# An antibody Fv against BolA-like protein 3

The starting design is an antibody Fv that meets a helical stretch of its target, the adjoining loop and a neighbouring strand, mainly through the heavy chain. The target is BolA-like protein 3 from Panagrolaimidae, possibly a single domain of it.

Target sequence: MGPPTTTLAEKHIVSKLKEAFKKAKIVEAEDISGGCGSMYKVRVEAPEFSGKLKVQQHKMVTDCLKEDIKNWHGIVIETKAV

Starting design: VH: QVQLQESGPGLVAPSQSLSITCTVSGFDDDIYLDNWVRQPPGKGLEWLGMILANGNPYYNSALKSRLSISKDNSKSQVFLKMNSLHTDDTARYYCARGIEPFFDYWGQGTTLTVSS VL: DIVLTQSPASLSASVGETVTITCRASGNVRNLLAWYQQKQGKSPQLLVYSASDLADGVPSRFSGSGSGTQYSLKINSLQPEDFGSYYCQHVYSFPYTFGGGTKLEIK

The predicted pose of the binder on its target:
């Protein structure tokens, strides 16, 4: 584990998600590994999720963050169609 | 459609080594976390370790000196190796997979018996 | 290591009853807690993740709750297919650990 840079990493994740979900009402990311930068919770509330199953909504998020996720110990995903 | 299947030797003598292969199919991505869990007969579950999508392994420190976890994405296989087996290593061994840190998909498990 | 203490160790209940299984953690696991069901001779199956979220395909009669060091799994209106063993698990820190399990027998 490297030193935590949680605000920068969280901002990076939010930036990627906002670009992918341009109509999103909520985009949040939180380091849930105690600052180690190894596990994140993300929350996306967006109209782009309308009419999609939860598993499809989560896949849209993981597709966006695919290269980042490969280095993490996990991602917890919360999505909502709005 | 999605499937994890463990294959291993079944019966091994003490002091020998174990190699178990988890063959994975039906997944269209390589971003998953892979975990190994064992369960002795009539007992609970014990996490052995994990391997990240990038190939970095992490081990339960109680077993650290004897374990090796690796994978081959081109063959969709994850490997568990355990050295210096004891009779206490007799258990059903599972591979389990998820993108979230929770274990969404489990294999059926393979039984290892360590006996002279 | 974070130790998860489940109670009760075994439980017998009738179809239609409501039961609650508890999991106490020796340290704060920050809702990174899961519940698994394991039927006799089968692999575990994820029921609840993140303390309170139901996995896909899990009936709504299952619910998880709790925070910090105290977590519960509640099963409303028990069905015959609910018998088996239940395990809590945390994924907050290494090593990931499981509770000792709860065996649920349906009368």
């Amino acid at each position: 584990m490297g030193p935590p840079t949680t605000t920068l990493a969280e901002k990076h994740i939010v930036s990627k998600l906002k670009e992918a979900f341009k109509k999103a009402k909520i985009v949040e990311a939180e380091d849930i590994s105690g600052g180690c930068g190894s596990m994140y919770k993300v929350r996306v509330e967006a109209p782009e999720f309308s009419g999609k199953l939860k598993v499809q909504q989560h896949k849209m998020v993981t597709d966006c963050l695919k290269e980042d996720i490969k280095n993490w110990h996990g991602i917890v995903i919360e999505t909502k169609a709005v | 459609q999605v499937q994890l299947q463990e294959s291993g030797p079944g019966l091994v003598a003490p002091s020998q080594s174990l190699s178990i292969t988890c063959t994975v199919s039906g997944f269209d991505d390589d971003i998953y976390l892979d975990n190994w869990v064992r369960q002795p007969p009539g007992k609970g579950l014990e996490w052995l370790g994990m391997i990240l999508a990038n190939g970095n392994p992490y081990y339960n420190s109680a077993l650290k000196s004897r374990l090796s976890i690796s994978k081959d994405n081109s063959k969709s296989q994850v490997f568990l190796k355990m050295n210096s087996l004891h009779t206490d290593d007799t258990a059903r061994y599972y591979c389990a997979r998820g993108i979230e840190p929770f274990f969404d998909y489990w294999g059926q498990g393979t039984t290892l018996t360590v006996s002279s | 290591d974070i130790v998860l203490t489940q109670s009760p160790a075994s439980l017998s209940a009738s179809v239609g009853e409501t039961v609650t299984i508890t999991c106490r953690a020796s340290g704060n696991v920050r809702n990174l807690l899961a519940w698994y069901q394991q039927k006799q001779g089968k692999s575990p199956q994820l029921l609840v993740y993140s303390a309170s979220d139901l996995a896909d395909g899990v009936p709504s009669r299952f619910s998880g709750s709790g925070s910090g060091t105290q977590y519960s799994l509640k099963i409303n209106s028990l069905q015959p297919e609910d018998f088996g063993s239940y395990y809590c698990q945390h994924v907050y820190s290494f090593p990931y650990t499981f509770g000792g399990g709860t065996k649920l027998e349906i009368k």

Numbering is sequential along each chain. Binder residues are labelled heavy or light, and unlabelled residues belong to the target. All structures and binding effects here are model predictions, and experiments might show otherwise.

Heavy Asp29 forms salt bridges with Lys59 and Lys66, despite lying near Asp63, and heavy Asp30 pairs with Lys70. Heavy Leu33, heavy Leu52, heavy Tyr58 and light Phe94 surround His73, while CDR-H3 reaches across to Val76 and Ile77. Each variant is compared with the parent sequence, the best design up to that point.

## The heavy-chain loops from Lys70 to Ile77

The first variant is heavy Asn54→Asp + heavy Ile99→Gln + light Asp56→Tyr. The original residues respectively hydrogen-bond to Lys70 and Asn71, rest on Thr62 and graze Val55. Predicted binding is reduced. Light Tyr56 finds Leu53, but heavy Asp54 keeps only the backbone bond to Lys70, heavy Gln99 loosens on Thr62, and the Lys66 salt bridge disappears. Any of these losses may contribute.

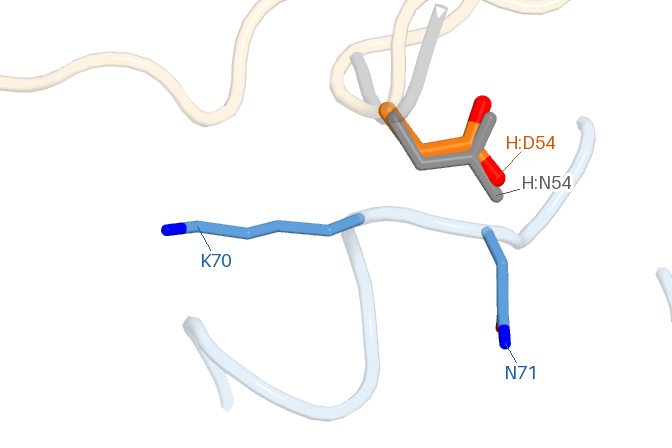
Heavy Asn54→Asp beside Lys70 and Asn71, with the old side chain gray, the new one orange and target residues blue. The close-ups each come from a single predicted structure, whose polar contacts are dashed; the text follows the consensus of the predictions, so the two can differ.

Heavy Glu100→Phe replaces a residue that lies against Val76 and hydrogen-bonds to the Ile77 backbone. The mutation is predicted to be neutral. The ring only brushes His58 and the strand, while light Leu32 gains contact with Met39, perhaps offsetting the lost bond.

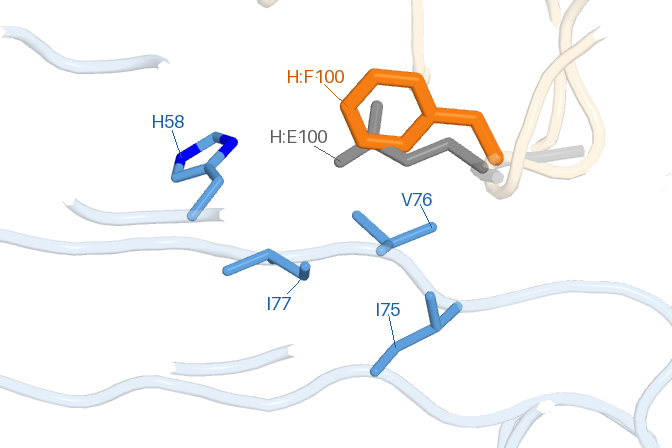
Heavy Glu100→Phe with His58, Ile75, Val76 and Ile77.

Heavy Leu52→Ile alters a side chain touching Trp72 and His73. This variant ranks far better and becomes the parent sequence. Isoleucine contacts Asn71 and His73, heavy Ile31 now reaches Ile69, and heavy Met50 meets His73. Branching nearer the backbone probably suits this stretch and lets neighbouring residues settle against it.

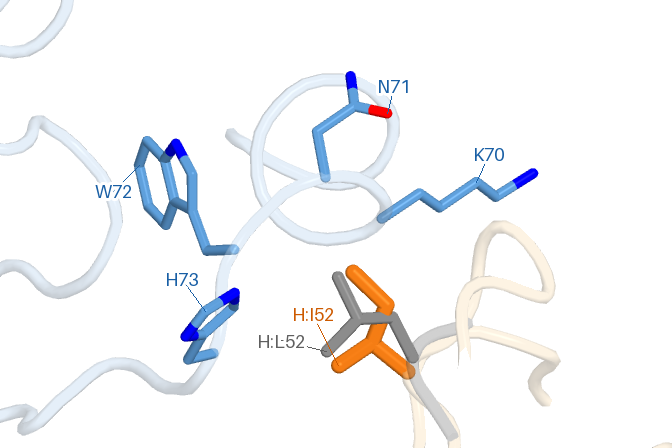
Heavy Leu52→Ile beside Lys70 through His73.

In heavy Ile52→Leu + light Arg30→Ile + light Tyr96→Lys, the isoleucine contacts Asn71 and His73, the arginine has no lasting partner, and the tyrosine skims Met39 and His73. Predicted binding is greatly reduced. Leucine returns to Trp72 and His73, heavy Met50 loses His73, and the new light-chain residues make only glancing contacts. The reversion is the likeliest cause.

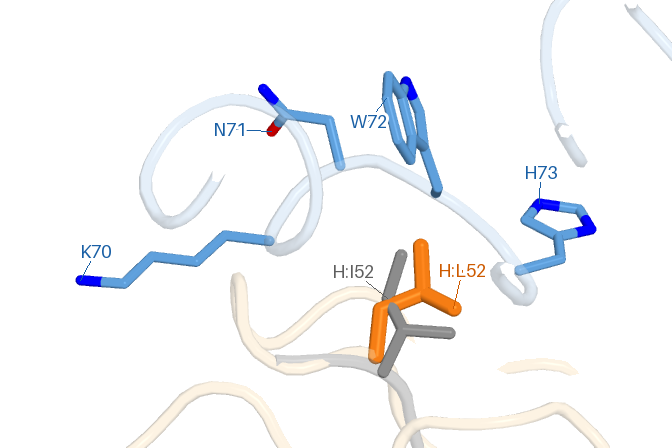
Heavy Ile52→Leu beside Lys70 through His73.

Heavy Ile52→Leu + heavy Glu100→Phe + light Arg30→Leu changes the same isoleucine and unpartnered arginine, along with the glutamate lying on Ile75 and Val76 and bonded to Ile77. It ranks far worse. Leucine at heavy 52 holds only His73, heavy Ile31 leaves Ile69, and heavy Tyr58 loses a hydrogen bond to His73. Since the phenylalanine was neutral earlier, suspicion again falls mainly on the reversion.

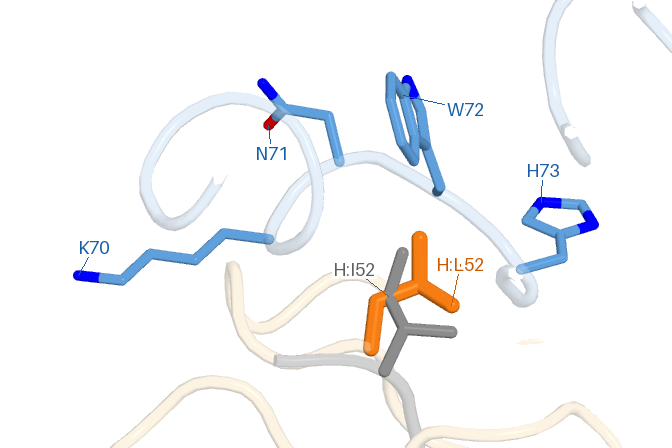
Heavy Ile52→Leu with Lys70, Asn71, Trp72 and His73.

## The Thr62–Lys70 face and the light-chain rim

Heavy Leu33→Glu + heavy Ile99→Thr + light Arg30→Lys replaces hydrophobic contacts with His73 and Thr62, plus the free arginine. The combination is predicted to be strongly deleterious. Heavy Glu33 bonds to the Gly74 backbone and heavy Glu100 to His58, but packing at Thr62, Ile69, His73 and Val76 erodes. The new polar bonds apparently cannot repay that loss.

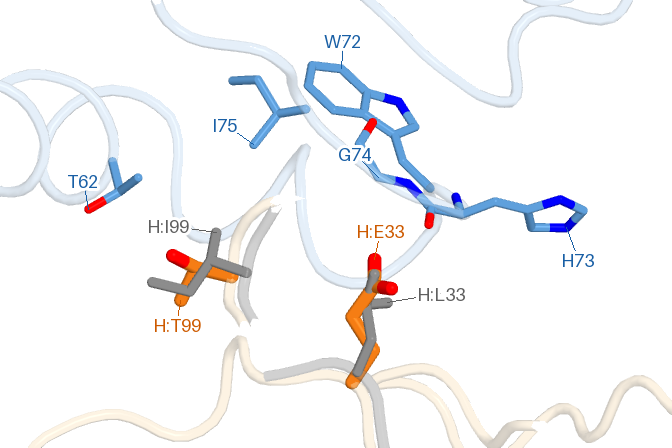
Heavy Leu33→Glu + heavy Ile99→Thr with Thr62 and Trp72 through Ile75.

Light Arg30→Phe changes only the arginine, which has no persistent target contact. Predicted binding is reduced. Phenylalanine finds no partner either, so the contacts do not explain the result.

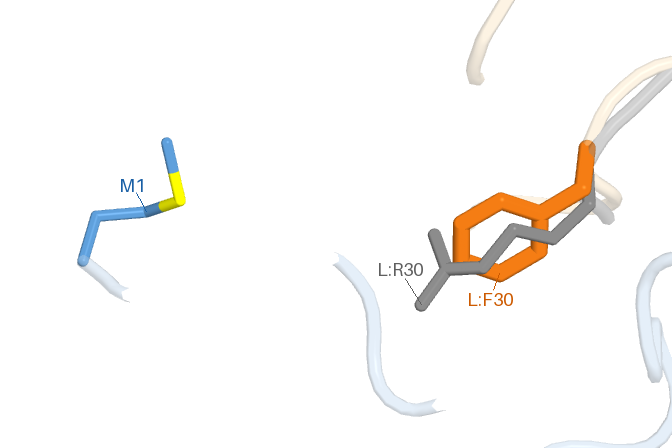
Light Arg30→Phe with the target's Met1.

Heavy Ile52→Ala + heavy Ile99→Val + light Leu32→Met alters residues touching Asn71 and His73, Thr62, and Ile32, respectively. The variant ranks far worse. Methionine adds contact with Val76, but valine sits loosely and alanine merely grazes Trp72. Alanine is probably too small to fill the space isoleucine occupied.

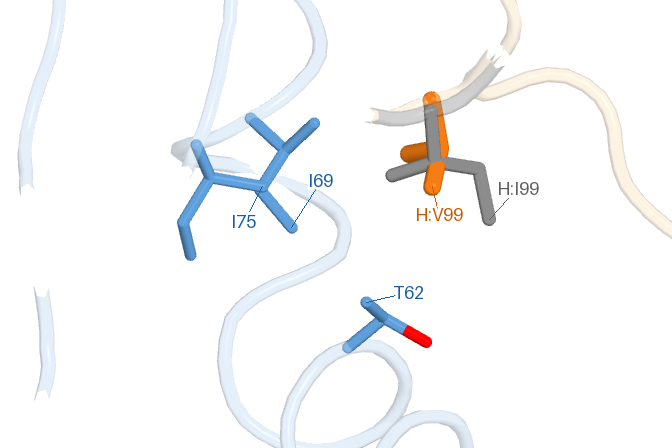
Heavy Ile99→Val with Thr62, Ile69 and Ile75.

In heavy Ala53→Ile + heavy Tyr58→Trp + light Ser50→Asp, the alanine touches Lys70, the tyrosine lies against and hydrogen-bonds to His73, and the serine brushes Val76. Predicted binding is sharply reduced. Heavy Ile53 adds Ile69 and light Asp50 pairs with Lys41, yet the tyrosine's bond and the salt bridges to Lys66 and Lys70 vanish. The extra bulk may displace CDR-H1.

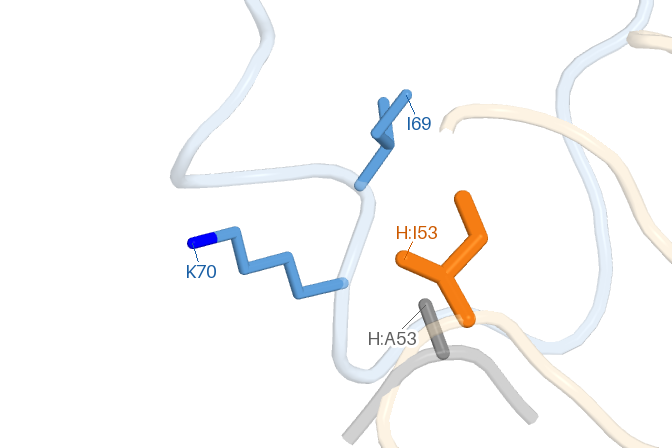
Heavy Ala53→Ile with Ile69 and Lys70.

Heavy Asp29→Trp + heavy Ile31→Leu + heavy Ile99→Ala replaces the partner of Lys59 and Lys66, an isoleucine spanning Thr62, Lys66, Ile69 and Lys70, and another on Thr62. These mutations are predicted to be highly deleterious together. Tryptophan covers Thr62, but leucine keeps only Lys66 and Lys70, alanine hardly reaches the target, and heavy Asp30 loses Lys70. Both charge pairing and fit seem to suffer.

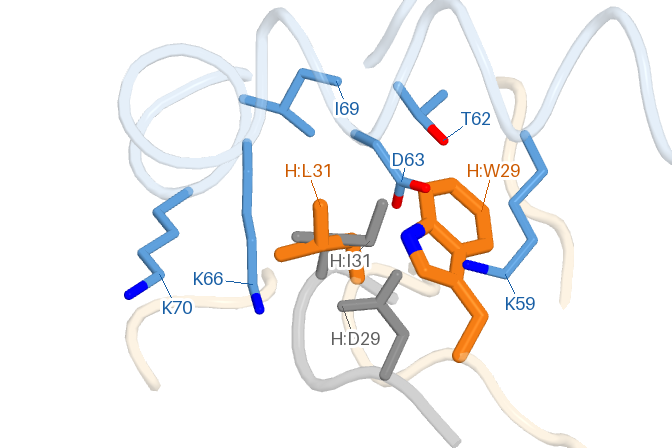
Heavy Ile31→Leu + heavy Asp29→Trp with Lys59, Thr62, Asp63, Lys66, Ile69 and Lys70.

Heavy Ile31→Val shortens that spanning side chain alone. It ranks worse. Valine retains Lys66 and Lys70 but misses Thr62 and Ile69, as leucine did, suggesting that both the length and the branching of isoleucine matter.

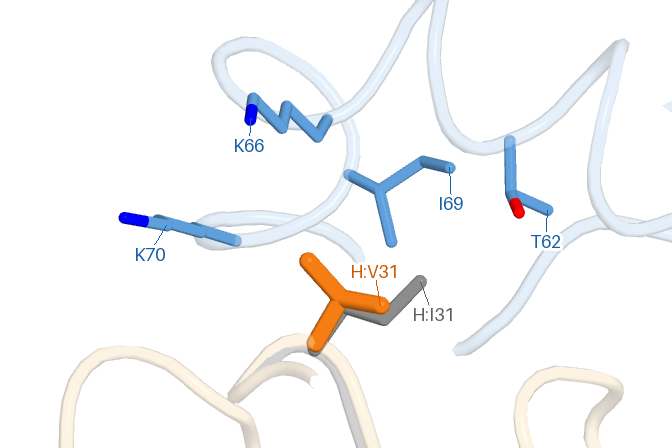
Heavy Ile31→Val with Thr62, Lys66, Ile69 and Lys70.

Light Phe94→Ile replaces a ring resting against His73. Predicted binding is reduced. Isoleucine makes only slight contact with the histidine, whose flat ring probably favors a broad aromatic neighbour here.

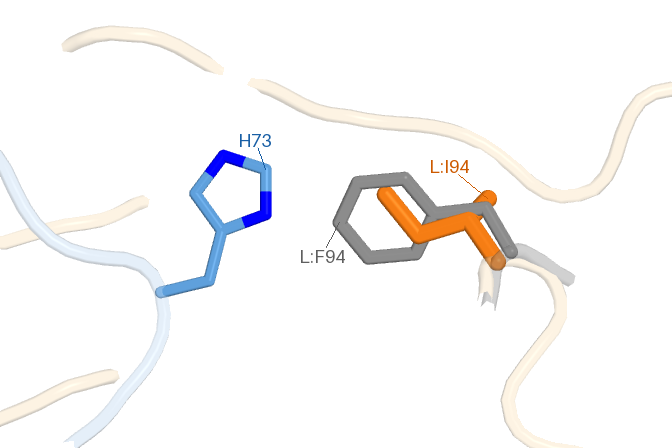
Light Phe94→Ile with His73.

## The CDR3 loops and surrounding contacts

Heavy Ile99→Val + heavy Glu100→Gln + heavy Phe103→Leu alters the Thr62 contact, the glutamate along Ile75 to Ile77, and a phenylalanine with no regular target contact. Predicted binding is improved, making this the parent sequence. Glutamine keeps the Ile77 backbone bond and lies against Val76 and Ile77, while valine touches Thr62 more lightly. An uncharged amide may suit this hydrophobic strand, although no variant isolates its effect.

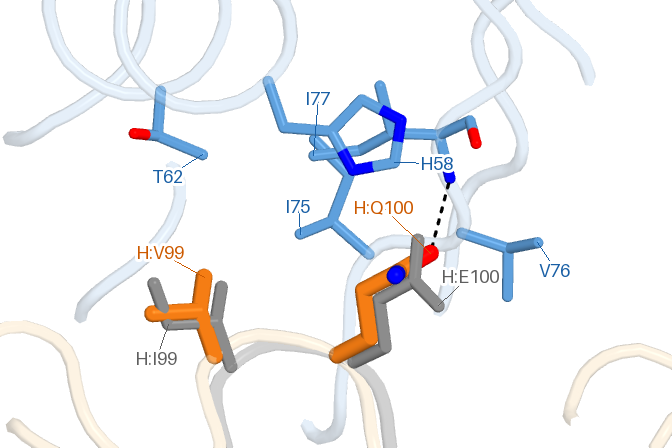
Heavy Glu100→Gln + heavy Ile99→Val with His58, Thr62, Ile75, Val76 and Ile77.

Heavy Ala53→Pro + light Tyr92→Arg + light Tyr96→Arg changes the alanine on Lys70 and tyrosines that skim Ile32 and, at light 96, Met39 and His73. The variant ranks better and is carried forward. Proline keeps Lys70, while light Arg92 and light Arg96 hydrogen-bond to the backbones of Ile32 and His73, respectively. Light Arg30 now pairs with Glu30, and heavy Phe102 meets Val76. Long hydrogen-bond donors plausibly engage backbone that the tyrosines did not, though proline may also help.

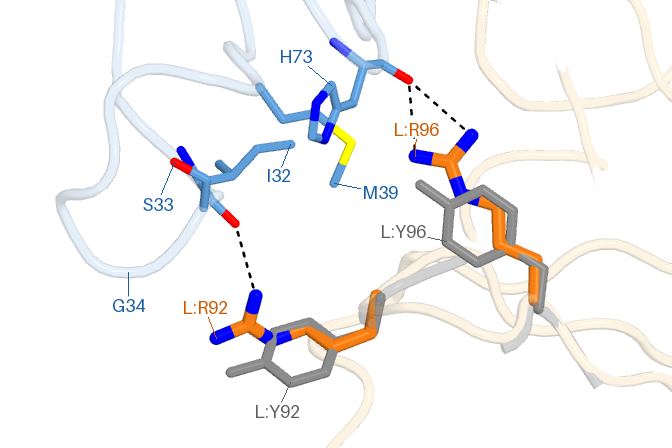
Light Tyr92→Arg + light Tyr96→Arg with Ile32, Ser33, Gly34, Met39 and His73.

Heavy Asp30→Tyr + heavy Leu33→Ala + light Arg96→Tyr replaces the Lys70 salt bridge partner, a leucine against His73 and the arginine bonded to its backbone. Predicted binding is greatly reduced. The tyrosines make only faint contacts, alanine makes none that last, and the Lys66 salt bridge and Ile77 bond also go. Weakening several anchors at once probably loosens the whole interface.

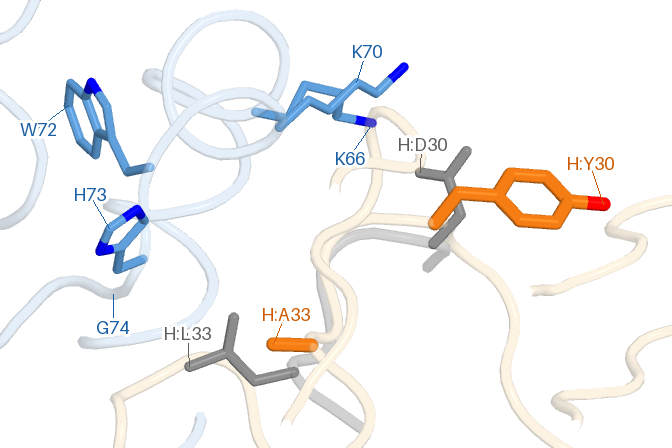
Heavy Asp30→Tyr + heavy Leu33→Ala with Lys66, Lys70, Trp72, His73 and Gly74.

Heavy Asp30→Lys + heavy Leu33→Trp + heavy Ile52→Val alters the same aspartate and leucine, plus the isoleucine on Asn71 and His73. The set is predicted to be deleterious. Tryptophan spreads over Ile69 and Trp72 through Ile75, bonding to the backbone, but valine retains only His73 and the Lys66 and Lys70 salt bridges disappear. A positive charge facing these lysines may outweigh whatever tryptophan offers.

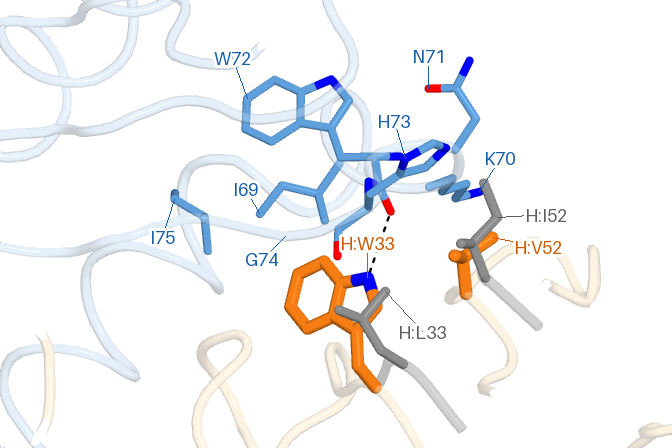
Heavy Leu33→Trp + heavy Ile52→Val with Ile69 through Ile75.

Heavy Ile52→Leu + heavy Gln100→Leu + light Arg92→Tyr changes the isoleucine on Asn71 and His73 and the backbone partners of Ile77 and Ile32. It ranks far worse. Heavy Leu100 covers Ile75 through Ile77, but both backbone bonds are lost, along with the Ile69 contact and Glu30 salt bridge. Leucine at heavy 52, again holding only His73, probably shares responsibility.

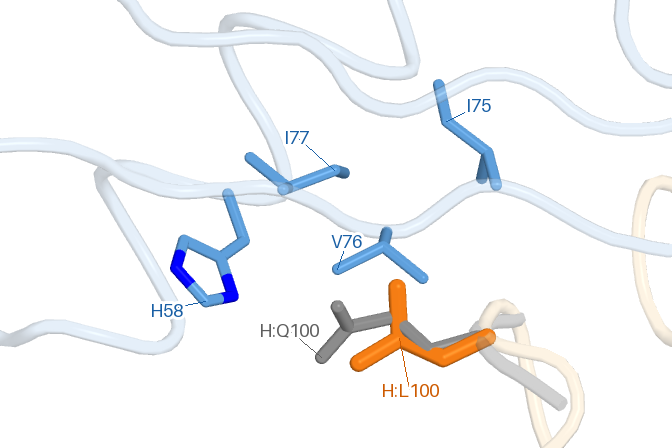
Heavy Gln100→Leu with His58, Ile75, Val76 and Ile77.

Light Asp56→Ser replaces a residue grazing Lys54 and Val55. Predicted binding is essentially unchanged, and the parent sequence is retained. Serine still brushes Val55, and although heavy Gln100 loses Val76, this peripheral position appears to contribute little.

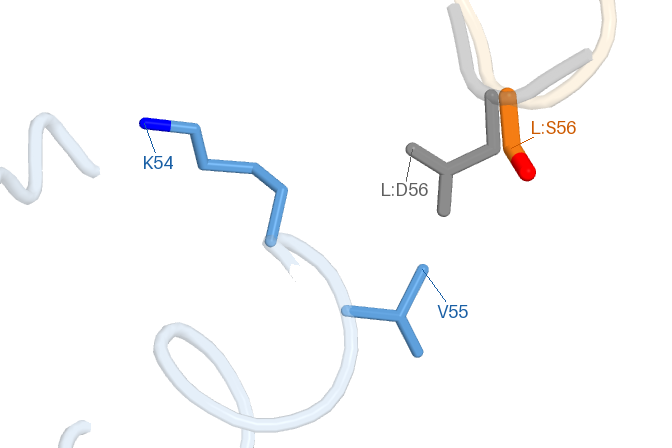
Light Asp56→Ser with Lys54 and Val55.

## What the target wants

The best design carries heavy Leu52→Ile + heavy Ala53→Pro + heavy Ile99→Val + heavy Glu100→Gln + heavy Phe103→Leu + light Tyr92→Arg + light Tyr96→Arg. It ranks far better than the start, with a confidently predicted interface.

Final design: VH: QVQLQESGPGLVAPSQSLSITCTVSGFDDDIYLDNWVRQPPGKGLEWLGMIIPNGNPYYNSALKSRLSISKDNSKSQVFLKMNSLHTDDTARYYCARGVQPFLDYWGQGTTLTVSS VL: DIVLTQSPASLSASVGETVTITCRASGNVRNLLAWYQQKQGKSPQLLVYSASDLADGVPSRFSGSGSGTQYSLKINSLQPEDFGSYYCQHVRSFPRTFGGGTKLEIK

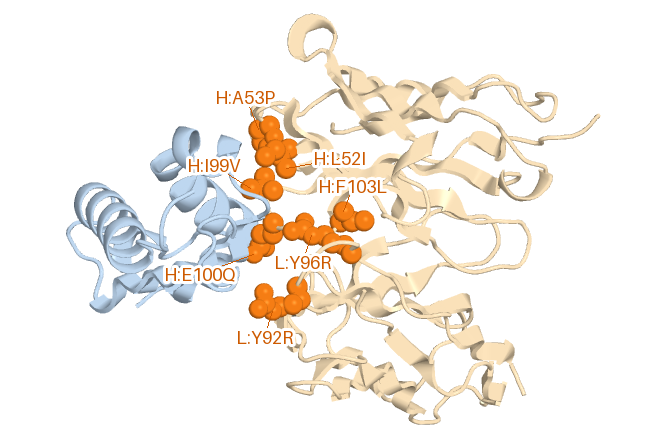
The final complex, with the target pale blue, the binder pale orange and side chains that differ from the start as orange spheres.

The predictions favor close enclosure of His73, with isoleucine at heavy 52 and an aromatic ring at light 94, supported by heavy Leu33, Met50 and Tyr58. Along the helical face they favor isoleucine at heavy 31 and acidic residues at heavy 29 and 30, opposite Lys59, Lys66 and Lys70. The isoleucines and the ring have the firmest support, since single mutations test them.

On evidence from combined mutations, the predictions also favor compact hydrophobic residues at heavy 53 and 99, glutamine at heavy 100 against the strand, and arginines at light 92 and 96 for the Ile32 and His73 backbones. Light Arg30 is best kept, whereas light 56 tolerates serine. They disfavor leucine or smaller residues at heavy 31 and 52, loss of the CDR-H1 negative charges, and new contacts gained at the expense of the lysine salt bridges or the fit around His73.